# Fitting a minibinder against a strand edge and a helix

An exposed β-strand offers backbone hydrogen bonds to almost any partner, so a binder has to find its specificity in the surrounding side chains. Here the target, a segment of a bacterial ribosomal protein S12 methylthiotransferase, places such a strand beside a helix carrying both oily and charged groups.

Target sequence: MNVHFVSLGCARNQVDSETMMGRLQSAGWVITQEPADAEVIVVNTCSFIEPAVDESIDTILALANYKKPVCVEG

Starting binder, 85 residues: MTNIIIFMRKGKDEDGNPYVRFHAFIFDENGKTVFSLSVVFDKNGNLKEKEEYINVTEEELKKYSKDIEFVEPLMKELAEAFLDQ

The two are predicted to dock like this:
């Protein structure tokens, strides 16, 4: 299964995304850098504490335009 | 498949054991929720909670059976990867 990752906000989220990608690769998933090639898009958010909430919503809505399932981790 | 959004959150129960909770939403072309699902997997990958919310007739829900069949195994695969014990 092809998956595309979007990491928002902070260095902690980038580390969490890299950990998740590694686990998915071990399970046989393929990480793609192109959202259009993905079967699912994973958005890893730093927090839904005030400043990050608007960025997360805008990102989720923009990713919906690729017509792919979106999984929000946060 | 364009109208599926899944929220995933990790947590710990009162004994400190990790779990992951999913809220999956399937929407129609107008943005109205057709089906939603709340599940919890424990540290061993066992399904602890499952609650479904259906906002259409059974006949209309059948139009989304492939979306539902996609989402449920996906959540389990993500849970197993995230809870890797």
């Amino acid at each position: 299964m092809n998956v595309h990752f979007v990491s928002l906000g902070c260095a902690r989220n980038q580390v969490d995304s890299e950990t998740m990608m590694g686990r998915l690769q071990s399970a046989g998933w393929v990480i793609t850098q192109e959202p259009a090639d993905a079967e699912v898009i994973v958005v890893n958010t730093c927090s839904f504490i005030e400043p990050a909430v608007d960025e997360s919503i805008d990102t989720i809505l923009a990713l919906a335009n690729y017509k792919k399932p979106v999984c929000v981790e946060g | 498949m364009t109208n599926i959004i899944i929220f995933m959150r990790k947590g710990k129960d009162e004994d400190g054991n990790p779990y992951v909770r999913f809220h999956a939403f399937i929407f129609d072309e107008n943005g109205k929720t057709v089906f939603s699902l709340s599940v919890v997997f424990d540290k061993n990958g066992n399904l602890k909670e499952k609650e479904e919310y259906i906002n259409v007739t059974e006949e209309e829900l059948k139009k989304y059976s492939k979306d539902i069949e996609f989402v449920e195994p996906l959540m389990k695969e993500l849970a197993e990867a995230f809870l890797d014990q």

The binder lays its first strand along target V70 to G74 and rests its helix against target M20, R23, L24 and W29. All structures and outcomes here are computed, with none measured at the bench. Each variant is compared with the current lead, initially the starting binder. Residues belong to the binder unless marked as the target's.

## 1. Strand and helix end

Problem: I6 packs on target C71, F82 on target M20, and D84 grazes target R23. What do I6→E, F82→A and D84→Y do together?

Solution: They are predicted to weaken binding. E6 keeps the strand pairing and Y84 hydrogen-bonds to target D16, but A82 hardly reaches target M20. Lost packing and a charge in an oily spot are both plausible costs.

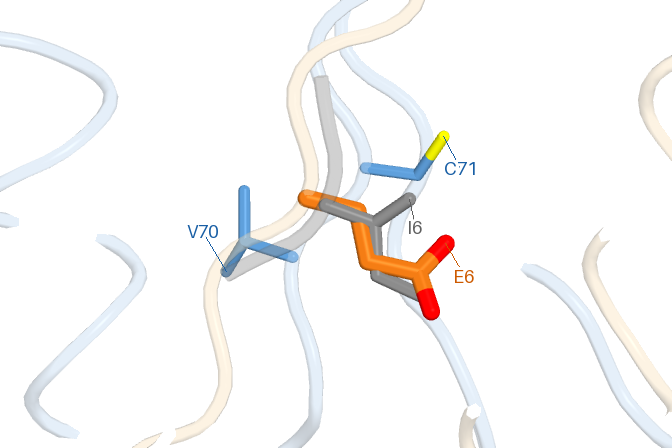
I6→E beside target V70 and C71, with the old side chain gray, the new one orange and target residues blue. Only one of the repeated predictions is pictured each time, with dashes for its possible hydrogen bonds; the text counts only contacts that most of the models share.

## 2. Positions 1, 6 and 81

Problem: M1 brushes target K67 and K68, I6 meets target C71, and A81 meets target R23. How do M1→D, I6→L and A81→V fare?

Solution: The variant ranks about level and is not kept. L6 preserves isoleucine's contacts, V81 adds target L24 and W29, and K10 forms a salt bridge with target D16. The extra contacts bring no evident gain.

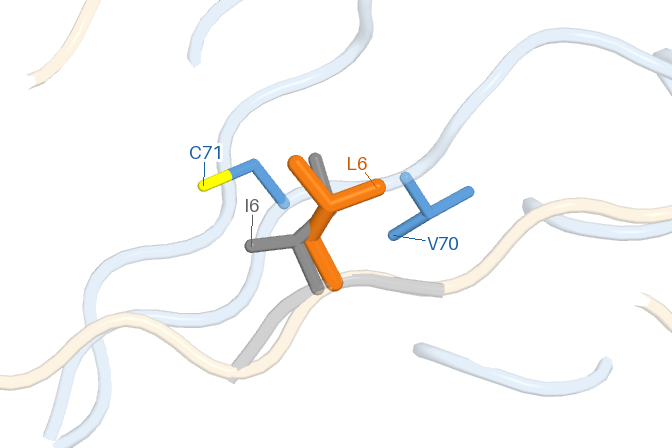
I6→L beside target V70 and C71.

## 3. Positions 8, 82 and 83

Problem: M8 packs on target C71 and E73, F82 covers target M20, and L83 has no steady partner. What follows from M8→L, F82→Q and L83→V?

Solution: The set is predicted to be tolerated, leaving the lead unchanged. L8 loses a backbone bond to target G74 and Q82 makes only glancing contacts. New bonds from T2 to target A64 and K68 may compensate.

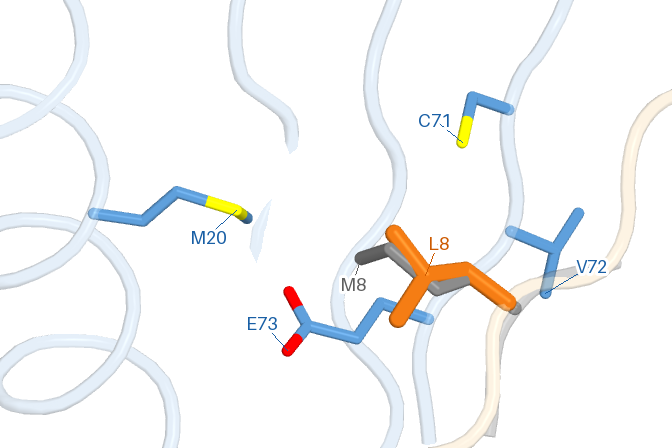
M8→L with target M20, C71, V72 and E73.

## 4. Positions 1, 10 and 81

Problem: K10 has no steady contact, M1 skims target K67 and K68, and A81 touches target R23. What about M1→D, K10→R and A81→V?

Solution: These are predicted to strengthen binding, and all three enter the lead. R10 bridges target D16 and E73, V81 adds target L24, D1 rests on target K67, and D84 now pairs with target R23. Arginine's broad charged group suits two carboxylates. Variant 2 shares the other two mutations, which points toward R10, although it also carried L6.

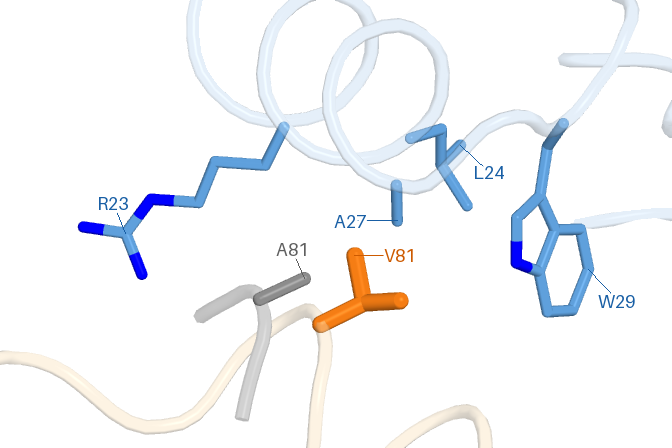
A81→V among target R23, L24, A27 and W29.

## 5. A ring at 78

Problem: L78 lies against target W29 and C71. How does L78→Y compare?

Solution: It is predicted to destabilize the complex. Y78 touches target L24 and W29, but both it and M8 lose target C71. The bulkier ring probably fits poorly between the target's helix and strand.

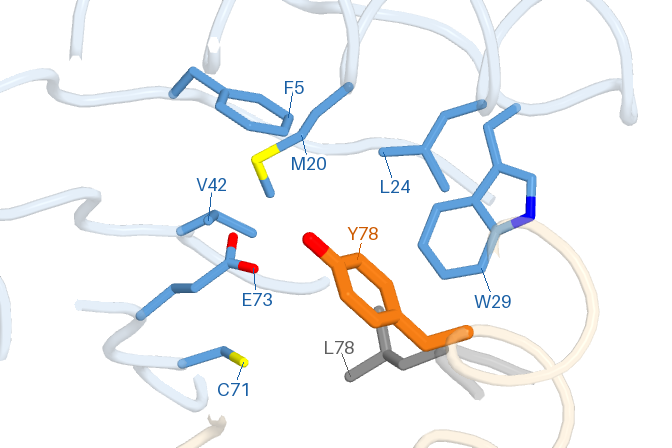
L78→Y with nearby target residues including L24, W29, V42 and C71.

## 6. Charge at 77

Problem: E77 only grazes target M1 and W29. What does the charge reversal E77→K do?

Solution: The variant ranks higher and becomes the lead. K77 packs on target W29, and F7 gains target F48. Lysine's long chain and positive tip likely suit the electron-rich tryptophan ring better than a carboxylate does.

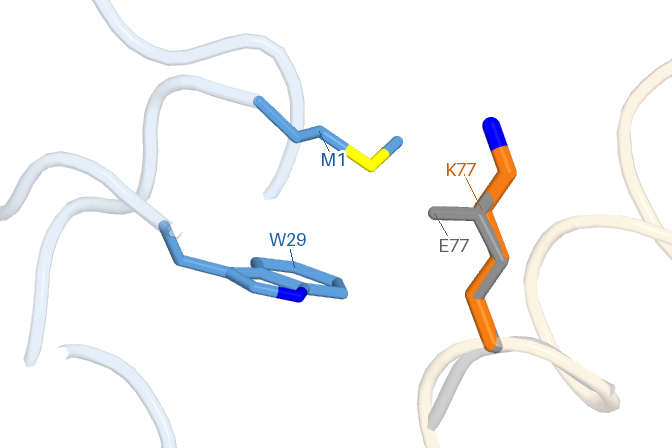
E77→K beside target M1 and W29.

## 7. Positions 3 and 84

Problem: N3 hydrogen-bonds to target K67, and D84 forms a salt bridge with target R23. What comes of N3→E with D84→A?

Solution: The pair is predicted to be damaging. E3 gains a salt bridge with target K67, while A84 gives up the one with target R23. The new ion pair may be worth less than the old.

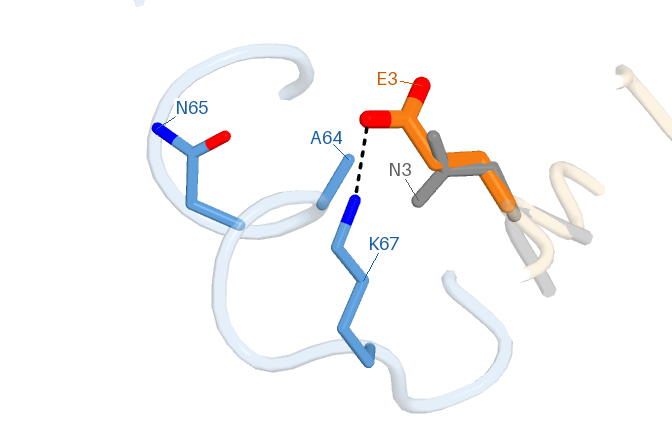
N3→E near target A64, N65 and K67.

## 8. Three loop positions

Problem: D1 lightly touches target K67, N46 has no steady target contact, and D84 pairs with target R23. How do D1→S, N46→E and D84→S perform?

Solution: This variant ranks lower. S1 packs on target K67 and E46 stays uninvolved, but neutral S84 cannot keep the salt bridge, a likely cost. F7 and L74 also lose some packing.

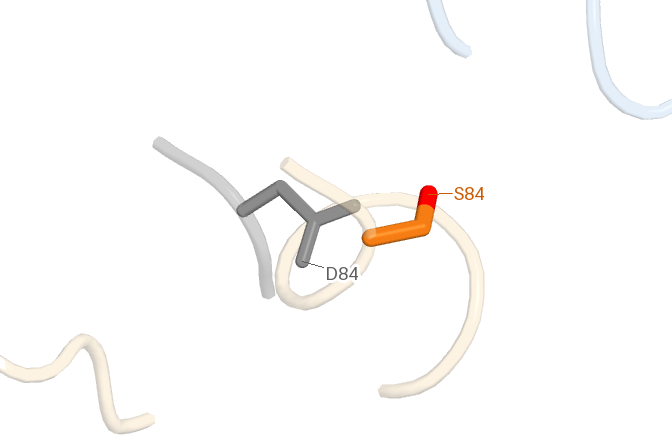
D84→S, with the old binder laid onto the new pose and no target residue close enough to draw.

## 9. Positions 3, 10 and 82

Problem: N3 bonds to target K67, R10 bridges target D16 and E73, and F82 packs on target M20 and L24. What happens with N3→R, R10→D and F82→Y?

Solution: Predicted binding weakens sharply. D10 loses both salt bridges, R3 sits near the like charge of target K67, and Y82 leaves target L24. D84's bridge goes too. Mismatched charge is a likely culprit, though no mutation is isolated.

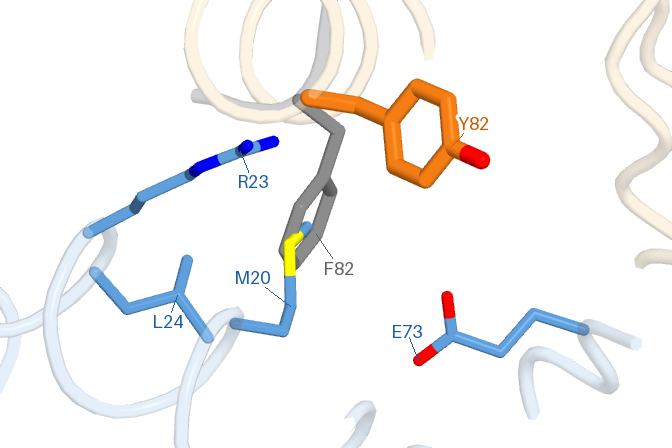
F82→Y with target M20, R23, L24 and E73.

## 10. Positions 2 and 70

Problem: T2 brushes target K67, and F70 packs on target P69. What is the effect of T2→P and F70→R?

Solution: The pair is predicted to be advantageous, and both are carried forward. P2 has no steady contact, R70 just reaches target E39 and P69, and I5 gains target V70. These modest changes do not clearly explain the improvement.

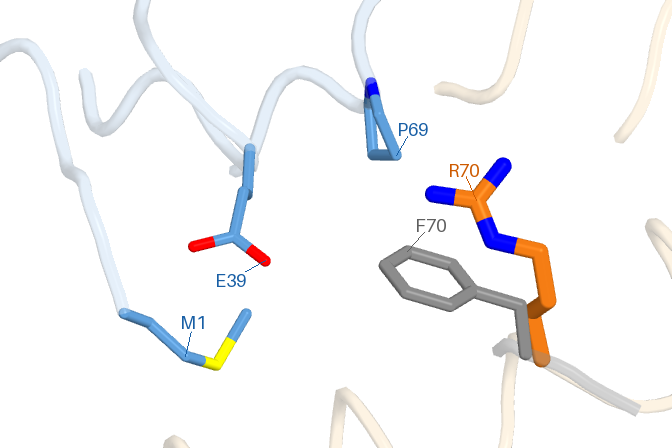
F70→R near target M1, E39 and P69.

## 11. Positions 10, 78 and 83

Problem: R10 pairs with target D16 and E73, L78 touches target W29 and C71, and L83 skims target R23. How do R10→S, L78→I and L83→Y rank?

Solution: They rank below the lead. Neither S10 nor Y83 holds a steady contact, and both I78 and K77 lose target W29. Missing salt bridges and thinner packing could each contribute.

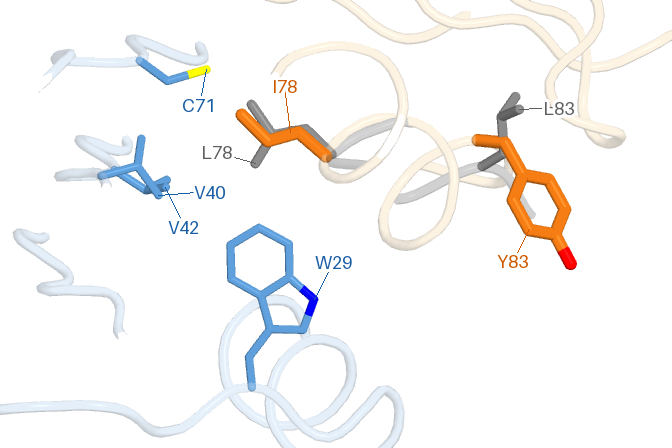
L78→I and L83→Y, with target W29, V40, V42 and C71.

## 12. Positions 6, 81 and 83

Problem: I6 makes backbone bonds to target V70 and V72, V81 packs on target R23, L24 and W29, and L83 grazes target R23. What do I6→P, V81→I and L83→Y bring?

Solution: They are predicted to destabilize the complex severely, and the binder can no longer be placed reliably. Proline is the main suspect, since it lacks the backbone NH that strand pairing uses here.

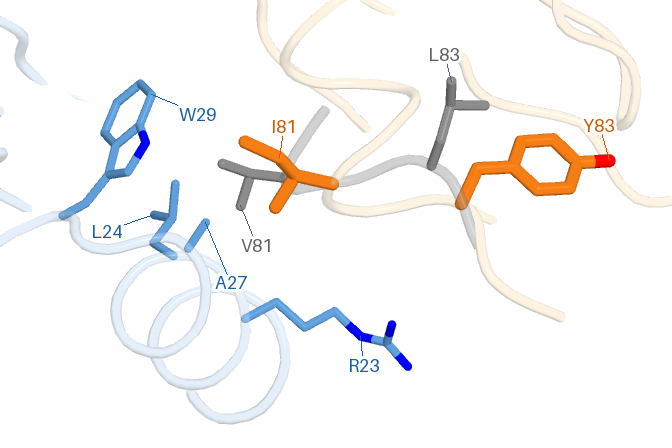
V81→I and L83→Y, with target R23, L24, A27 and W29.

## 13. Asparagines in the helix

Problem: R70 lightly contacts target E39 and P69, while L78 packs on target W29 and C71. How does R70→N with L78→N fare?

Solution: It ranks far lower, with no trustworthy binding pose. A small polar amide at 78 probably suits this oily patch badly, and two asparagines may also unsettle the helix.

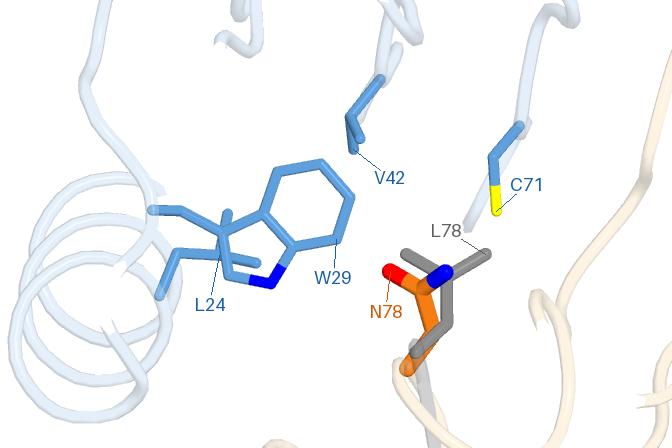
L78→N with target L24, W29, V42 and C71.

## 14. Proline at 8

Problem: M8 packs on target C71 and E73 and makes a backbone bond to target V72. What does M8→P change?

Solution: It is predicted to weaken binding. P8 keeps the packing but loses the backbone bond, as expected without an NH. R10 also lets go of target D16, suggesting that the disturbance spreads along the strand.

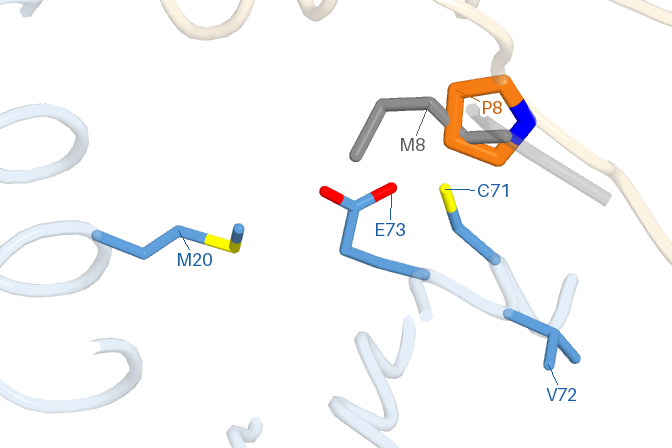
M8→P with target M20, C71, V72 and E73.

## 15. Positions 7, 77 and 83

Problem: F7 rests on target V72, K77 on target M1 and W29, and L83 brushes target R23. What about F7→M, K77→R and L83→A?

Solution: Predicted binding is essentially unchanged, so the lead stays. M7 touches target F48 and V72, R77 keeps only target M1, and A83 has no steady partner. Retaining oily character at 7 and positive charge at 77 may be enough.

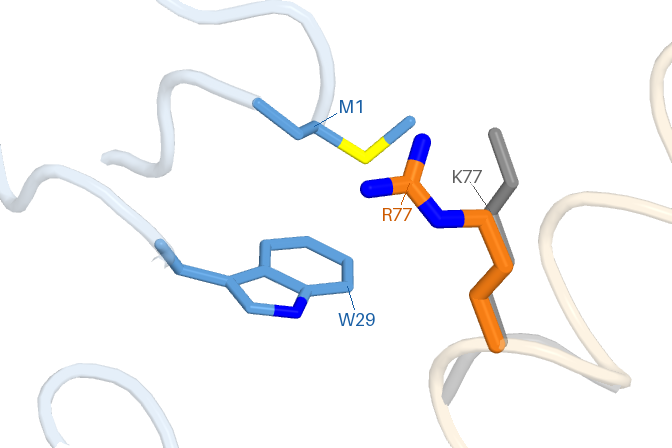
K77→R beside target M1 and W29.

## 16. Positions 1, 4 and 10

Problem: D1 packs on target K67, I4 on target P69, and R10 bridges target D16 and E73. What follows from D1→E, I4→Q and R10→M?

Solution: The set is predicted to be highly damaging. E1 loosens its contact, while Q4 keeps isoleucine's. M10 touches target E73 but has no charge to offer, and D84's bridge also disappears. The lost ion pairs probably account for part of the drop.

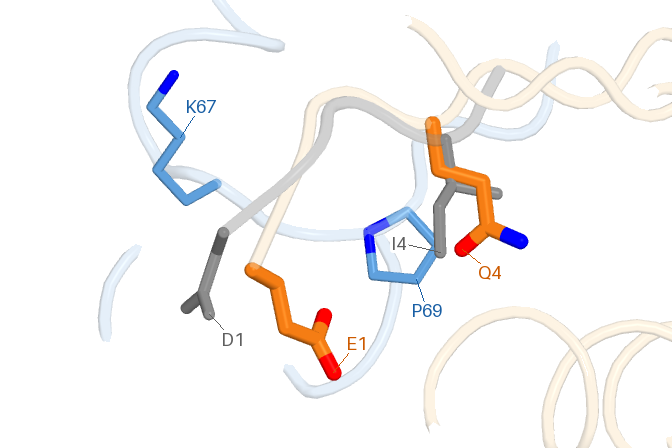
I4→Q and D1→E, with target K67 and P69.

## 17. Positions 6, 77 and 84

Problem: I6 meets target C71, K77 meets target M1 and W29, and D84 pairs with target R23. How do I6→L, K77→W and D84→Q compare?

Solution: The variant ranks lower. L6 and W77 keep their predecessors' partners, but Q84 forms no salt bridge, and N3 and I5 lose contacts. Removing the charge at 84, at 77 or at both may be responsible.

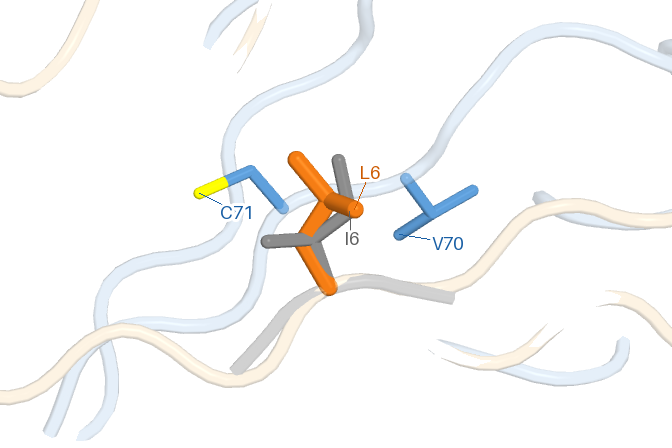
I6→L against target V70 and C71.

## 18. Similar side chains along the strand

Problem: D1 touches target K67, I4 target P69, and M8 target C71 and E73. What do D1→E, I4→L and M8→L do?

Solution: Together they are predicted to weaken binding. Both leucines keep the old contacts, yet E1 loosens, N3 loses target K67, I5 target V70, and L74 target V40. Small shape changes may shift how the binder sits.

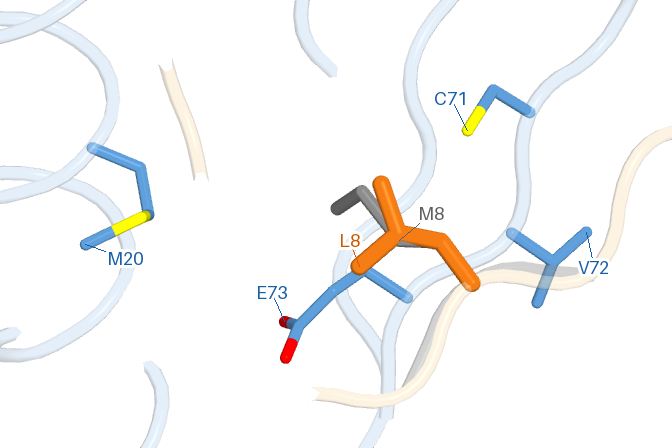
M8→L among target M20, C71, V72 and E73.

## 19. Methionine at 7

Problem: F7 packs on target V72. What does F7→M do alone?

Solution: It is predicted to be tolerated, without displacing the lead. M7 covers the same valine, so an aromatic ring appears unnecessary here.

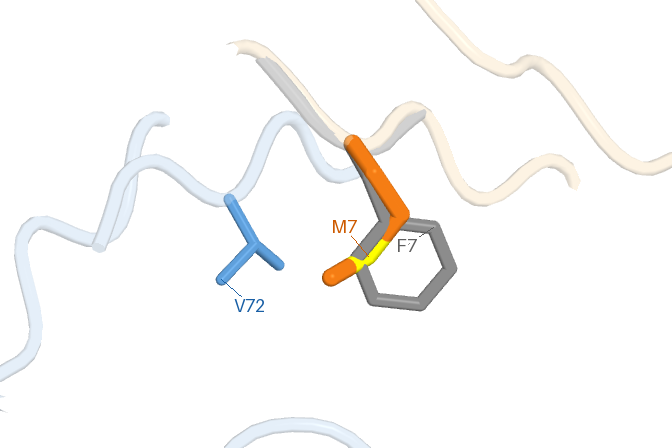
F7→M beside target V72.

## What this target wants

The best design is variant 10, carrying M1→D, T2→P, K10→R, F70→R, E77→K and A81→V. It ranks far above the start, with a confidently predicted interface.

Final binder: DPNIIIFMRRGKDEDGNPYVRFHAFIFDENGKTVFSLSVVFDKNGNLKEKEEYINVTEEELKKYSKDIERVEPLMKKLAEVFLDQ

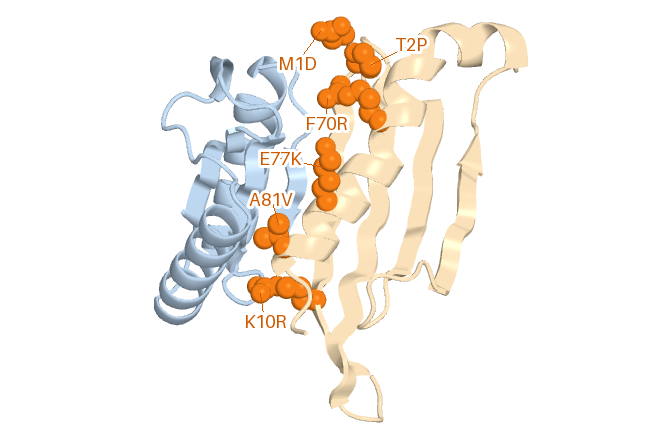
The final complex, with the target pale blue, the binder pale orange and side chains that differ from the start as orange spheres.

The predictions favor an unbroken strand, with the backbones of I4, I6 and M8 paired to target V70 and V72 and oily side chains from positions 4 to 8. Position 7 accepts phenylalanine or methionine. On the helix, they favor leucine at 78 against target W29 and C71, with L74, V81 and F82 extending the packing, though a variant with glutamine at 82 held level.

Around this core, they favor arginine at 10 for target D16 and E73, a long positive side chain at 77 near target M1 and W29, and aspartate at 84 for target R23. Every variant replacing R10 or D84 ranks lower, though always alongside other mutations. The predictions argue against proline in the paired strand, a bulky or polar residue at 78, and giving up those salt bridges.